The target is a Post-SET domain-containing protein from Solirubrobacterales: MESRAERLALNEAAFRVANERAREWEERHQEMETELYLCECGDLSCPERIPLSREAYESVRSDSRRFFCAPGHQITDVETVIERHEHYVVVEKDPEVARLVTETDPRQP

The starting binder is a nanobody, numbered sequentially along its chain: QVQLQESGGGLVQPGGSLRLSCAASGSSISNYAMGWYRQPPGKQREWVATIIWIDTSIYADSVKGRFAISRDNAKNTVYLQMNDLKPEDTAVYYCNAVNRKSESWGQGTQVTVSS

All structures and binding outcomes here are computed predictions, not laboratory measurements.

Problem: What happens with S to D at position 30 and Y to F at 32 in the binder's CDR1 loop, plus T to S at 56 and I to F at 58 in CDR2?

Solution: Predicted affinity decreases, and the variant has no reliable pose. In the starting design, our baseline, binder I58 rests against target L10, A13, A14 and T104, and binder T56 against target A14, V17 and A18. A bulky ring and a lost methyl group may spoil that fit, though neither is tested alone.

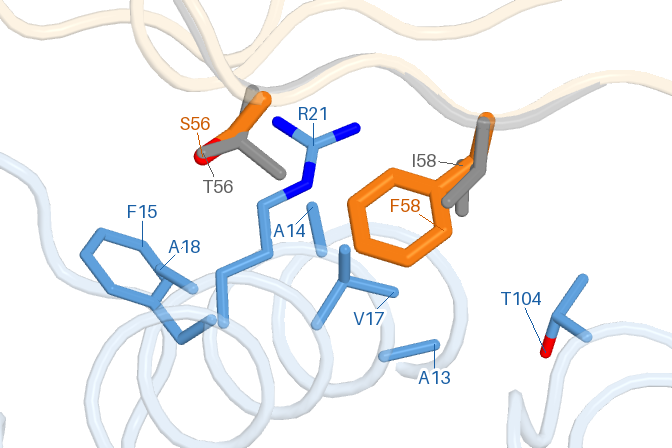
I to F at position 58 and T to S at 56, overlaid on the baseline pose, with old side chains gray, new ones orange and target residues, including A14 and V17, blue. Each close-up shows one of several predicted models, with close polar atoms joined by dashes; the discussion ignores those that don't recur across predictions.

Problem: What about Y to K at position 32 with three CDR3 mutations: V to Y at 98, K to R at 101 and E to Y at 103?

Solution: This lowers predicted affinity and leaves the placement uncertain. Binder E103 forms a salt bridge with target R7, a pairing of opposite charges that neutral tyrosine cannot supply. That loss is one plausible cause.

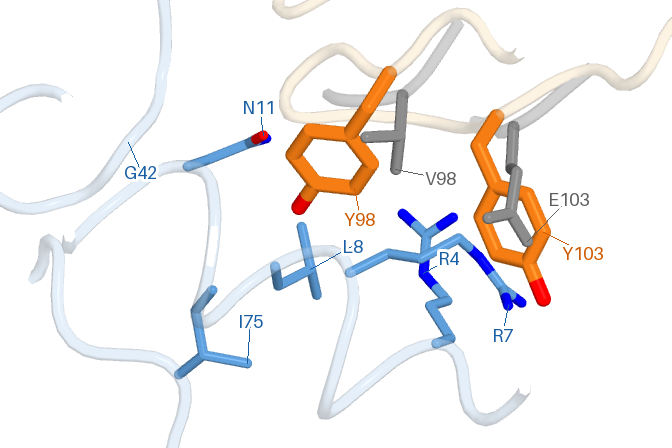
V to Y at position 98 and E to Y at 103, on the baseline pose near target R4 and R7.

Problem: How does the binder fare with I to F at position 54, I to Q at 58 and N to E at 96?

Solution: Predicted affinity falls, with no dependable pose. Both CDR2 isoleucines cover nonpolar helix surface, I54 at target A18 and I58 around target L10 and A14. Polar glutamine may suit that surface poorly.

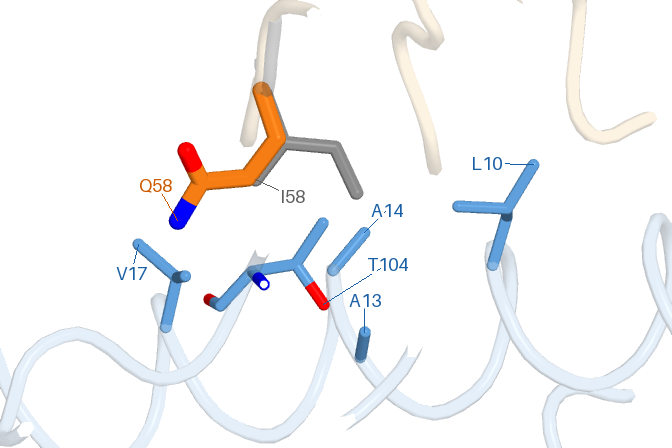
I to Q at position 58, on the baseline pose near target L10, A13 and A14.

Problem: What does E to P at position 103 do alone?

Solution: It decreases predicted affinity, and no clear pose emerges. Proline removes the charge facing target R7 and also constrains the CDR3 backbone, so either effect could be responsible.

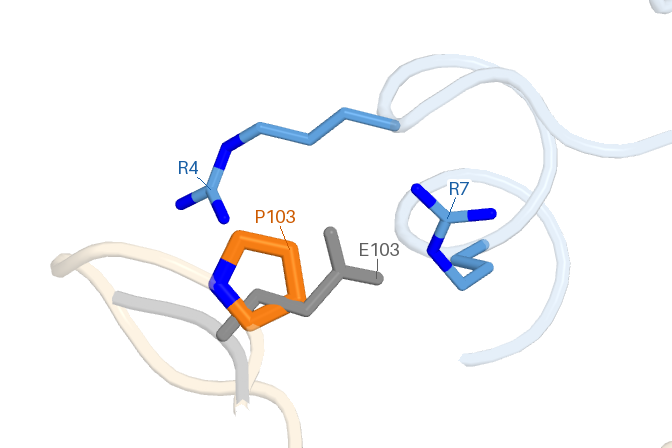
E to P at position 103, on the baseline pose beside target R4 and R7.

Problem: And E to N at position 103?

Solution: Again predicted affinity decreases and the pose is uncertain. Asparagine is polar and free of proline's backbone restriction, but it is neutral. This points toward the lost salt bridge with target R7.

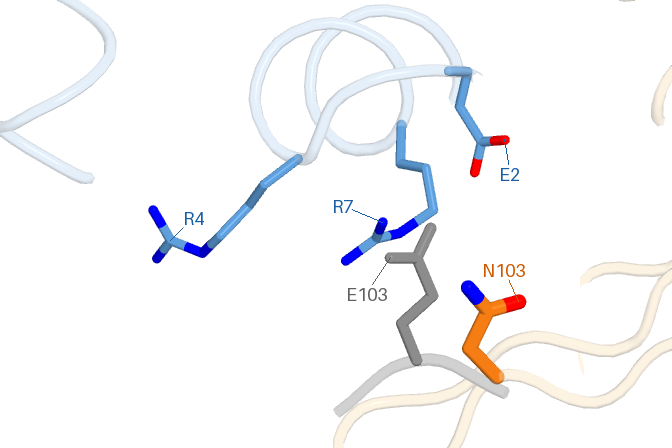
E to N at position 103, with target E2, R4 and R7.

Problem: What follows from A to Y at position 33, W to V at 53 and R to S at 100, one in each CDR?

Solution: Predicted affinity drops, without a trustworthy pose. In the baseline, binder A33 sits against target N11, binder W53 covers target F15 and L44, and binder R100 pairs with target D43. Crowding at the first site or lost reach at the others could explain it.

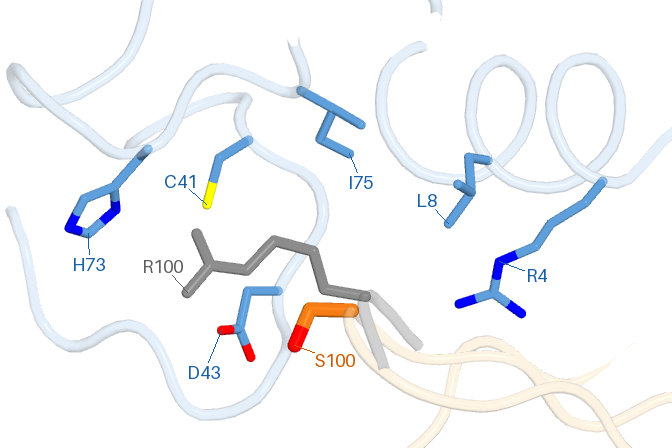
R to S at position 100, on the baseline pose near target R4, D43 and I75.

Problem: What is the effect of N to Q at position 99, in CDR3?

Solution: Predicted affinity increases sharply, making this the baseline. Glutamine carries the same amide one carbon farther out, and the backbone hydrogen bond to target R4 stays. Elsewhere, binder Q44 and D55 gain hydrogen bonds to target M1 and R21 respectively, binder W53 trades target L44 for L38, and binder R45 stops packing against target E2. The benefit may come from a resettling of the whole interface.

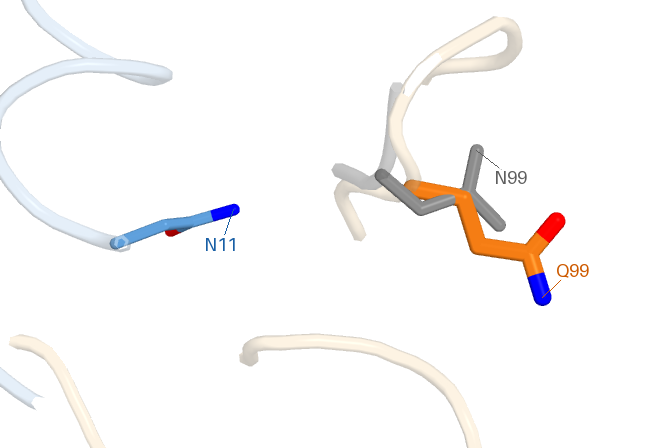
N to Q at position 99, with target N11.

Problem: Where do I to Y at position 52, D to Q at 55 and E to Y at 103 lead?

Solution: To a large decrease in predicted affinity, with no settled pose. Binder I52 nestles among target A14, F15 and L44, where tyrosine may be too big. Binder E103's salt bridges, now to target R4 as well as R7, are also forfeited.

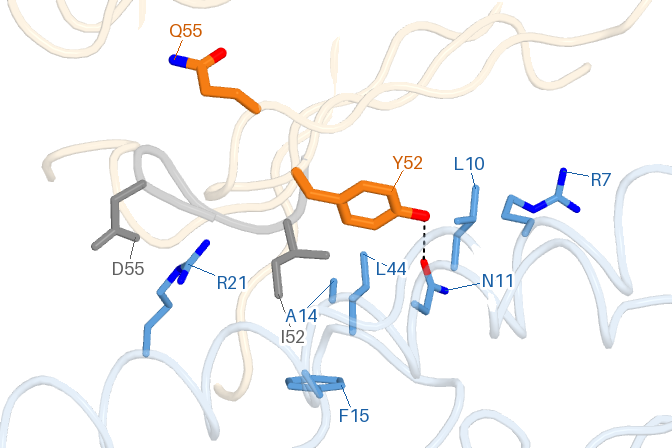
I to Y at position 52 and D to Q at 55, with target A14, F15 and R21.

Problem: How about T to D at position 50, N to D at 96 and R to M at 100?

Solution: Predicted affinity falls steeply, and the binder cannot be placed reliably. Binder T50 and N96 only graze the target, so the aspartates might be partly buried without good partners. Methionine could also disturb position 100's packing against target H73 and I75.

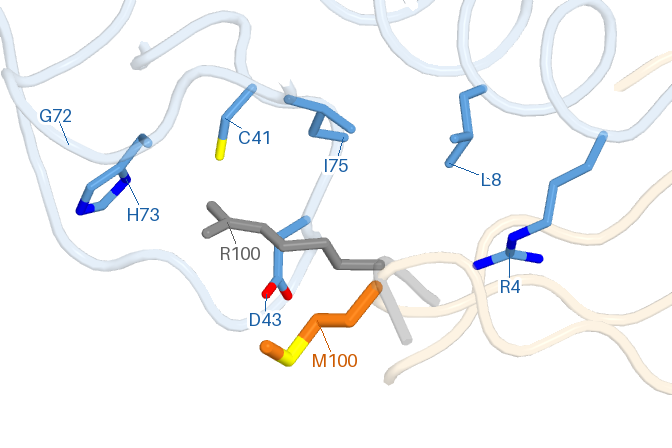
R to M at position 100, on the baseline pose near target H73 and I75.

Problem: What comes of K to R at position 101, in CDR3?

Solution: Predicted affinity decreases sharply. Both side chains are positive and only brush target R4. Farther away, binder D55 loses its hydrogen bond to target R21 and binder D61 its bond and packing with target E103, while CDR2 regains packing against target L44 and A18. The local contacts do not explain the drop.

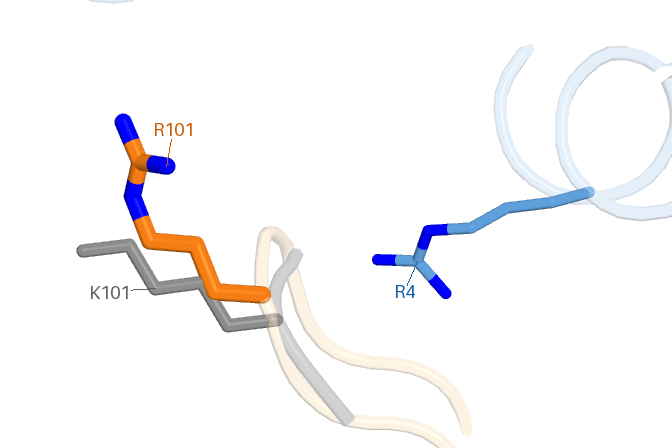
K to R at position 101, with target R4.

Problem: What if a round combines D to Y at position 55, V to P at 98, R to K at 100 and E to R at 103?

Solution: The decrease in predicted affinity is large, and the pose is unresolved. Arginine at binder position 103 would face target R4 and R7, likely turning attraction into repulsion. Proline may also distort the spot where binder V98 leans on target R7.

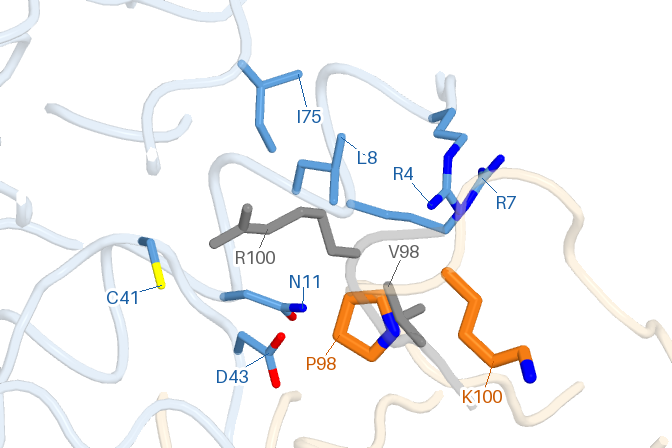
R to K at position 100 and V to P at 98, on the baseline pose near target R7 and D43.

Problem: What results from N to Q at position 31, V to T at 98, S to Q at 102 and E to Q at 103?

Solution: Much lower predicted affinity, with no firm placement. Binder N31 and S102 hardly meet the target. At 103, glutamine keeps glutamate's shape but lacks the charge for target R4 and R7, making it a likely contributor.

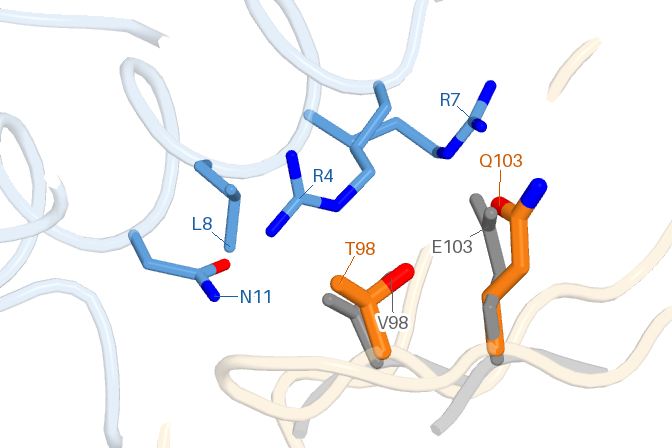
E to Q at position 103 and V to T at 98, with target R4, R7 and N11.

Problem: How does E to W at position 103 perform alone?

Solution: Predicted affinity plunges, leaving no credible pose. Tryptophan can stack against arginine, but that apparently does not replace the salt bridges to target R4 and R7.

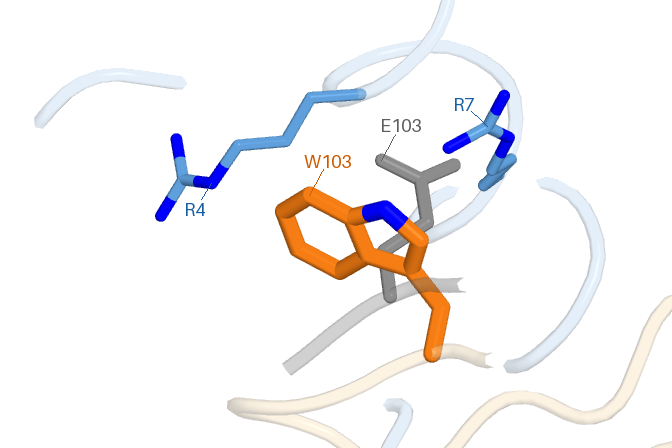
E to W at position 103, with target R4 and R7.

Problem: What does Y to F at position 32 do by itself?

Solution: It greatly decreases predicted affinity. Only a hydroxyl is removed, and either ring just skims target L44, so the local cause is unclear. Elsewhere, hydrogen bonds to target M1 and R21 and the salt bridge to target R4 disappear, while CDR2 regains packing against target L44 and A18. The binder may be slipping back toward its starting arrangement.

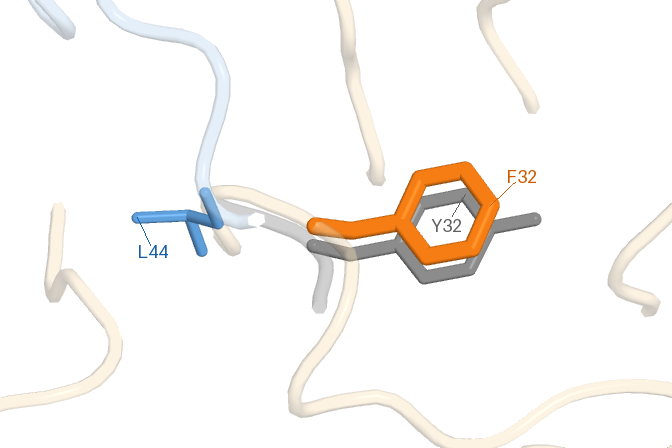
Y to F at position 32, with target L44.

Problem: What about A to T at position 33, W to I at 53 and E to Y at 103?

Solution: Predicted affinity is far lower, and the pose is doubtful. Isoleucine may not span target F15 and L38 as binder W53 does, but losing the acid beside target R4 and R7 could be explanation enough.

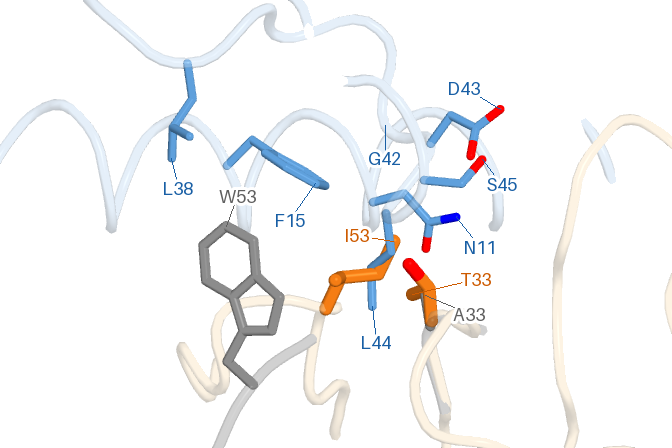
W to I at position 53 and A to T at 33, on the baseline pose near target N11, F15 and L38.

Problem: How does the binder respond to I to P at position 52, in CDR2?

Solution: Its predicted affinity decreases steeply, with no reliable pose. Proline probably cannot fill isoleucine's place among target A14, F15 and L44, and it may bend the loop too.

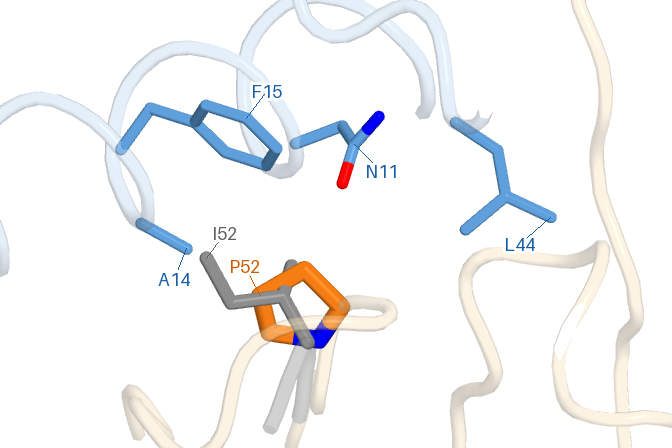
I to P at position 52, with target A14, F15 and L44.

Problem: What happens with Y to F at position 32, T to D at 56 and Q to N at 99?

Solution: Predicted affinity drops heavily, and the placement is unclear. This undoes the helpful mutation at 99 and repeats the costly one at 32. Binder T56 hydrogen bonds to target R21 in the baseline, but aspartate's own effect there cannot be separated out.

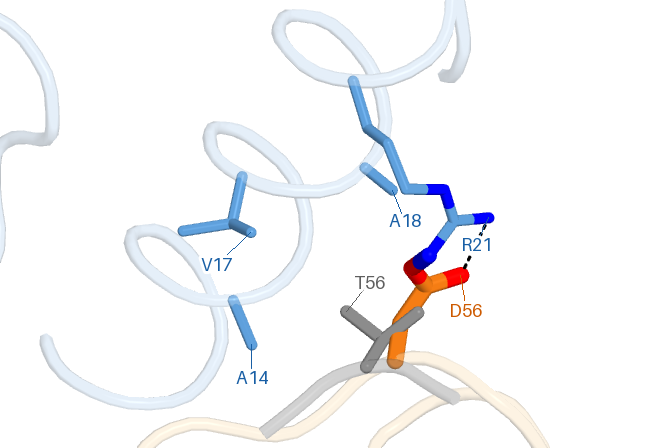
T to D at position 56, with target V17, A18 and R21.

Problem: What do W to N at position 53, T to V at 56 and V to N at 98 do together?

Solution: Predicted affinity increases, and all three join the baseline. Binder N53 gives up tryptophan's packing against target F15 and L38 to touch target L44 and hydrogen bond to its backbone. Binder V56 exchanges threonine's hydrogen bond to target R21 for nonpolar contact with target A14, V17 and A18. Binder N98 hydrogen bonds to target N11, whereas valine lies against target R7.

Each new side chain seems matched to its surroundings, though none can take sole credit. Binder D55's bond to target R21 also goes, suggesting it is dispensable.

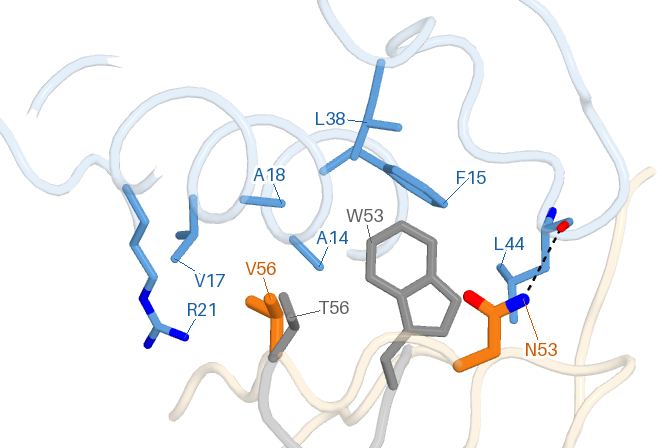
T to V at position 56 and W to N at 53, with target A14, V17, A18 and L44.

Problem: What comes of D to G at position 55, R to L at 100, K to Y at 101 and E to D at 103?

Solution: Predicted affinity rises, and all four are carried forward. Binder D103 keeps the salt bridge to target R7 with a shorter acid. Binder Y101 lies against target R4, which lysine only brushes, and a ring plausibly suits that arginine better than another positive charge.

Binder L100 still touches target D43 but gives up the salt bridge there and the backbone bond to target R4. Meanwhile, binder Q99 gains hydrogen bonds to target D43 and the backbone of target L44. Binder G55 makes no lasting contact. The gain belongs to the set as a whole.

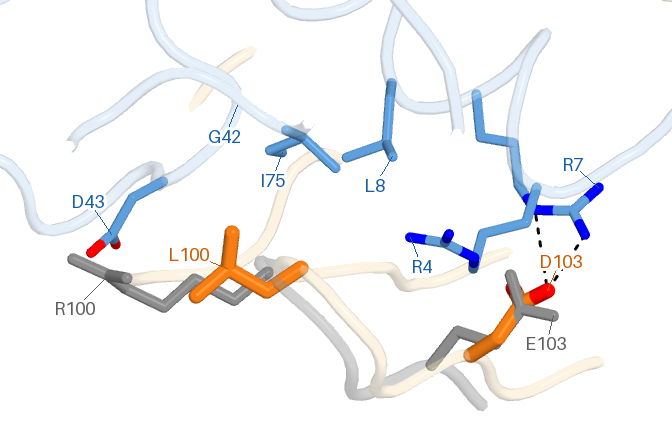
R to L at position 100 and E to D at 103, with target R4, R7 and D43.

That round gives the best design overall, with a confidently modelled interface and predicted affinity far above the start: QVQLQESGGGLVQPGGSLRLSCAASGSSISNYAMGWYRQPPGKQREWVATIINIGVSIYADSVKGRFAISRDNAKNTVYLQMNDLKPEDTAVYYCNANQLYSDSWGQGTQVTVSS

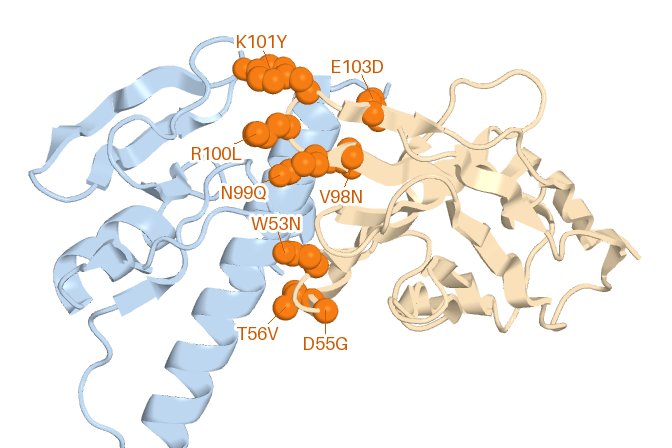
The whole final complex, with the target pale blue, the binder pale orange and side chains that differ from the start as orange spheres.

The predictions most clearly favor an acid at binder position 103, facing target R7. Glutamate and aspartate both make the salt bridge, and every variant without an acid there loses predicted affinity.

They also favor nonpolar side chains along the target's helix from L10 to A18, supplied by binder I52, I54, V56 and I58. Binder framework residue W47, never mutated here, extends that cover to target L100 and T104. Around target N11, D43 and L44, the preference appears to be for hydrogen-bonding amides: binder N53, N98 and Q99, with only Q99's benefit shown in isolation. A ring at binder position 101, beside target R4, is a more tentative lesson.

On the binder, the predictions argue against neutralizing or reversing the charge at 103, placing proline at 52, or shortening Q99 to asparagine. They also warn against assuming that similar residues are interchangeable: Y to F at position 32 and K to R at 101 each cut predicted affinity sharply, from sites that scarcely touch the target.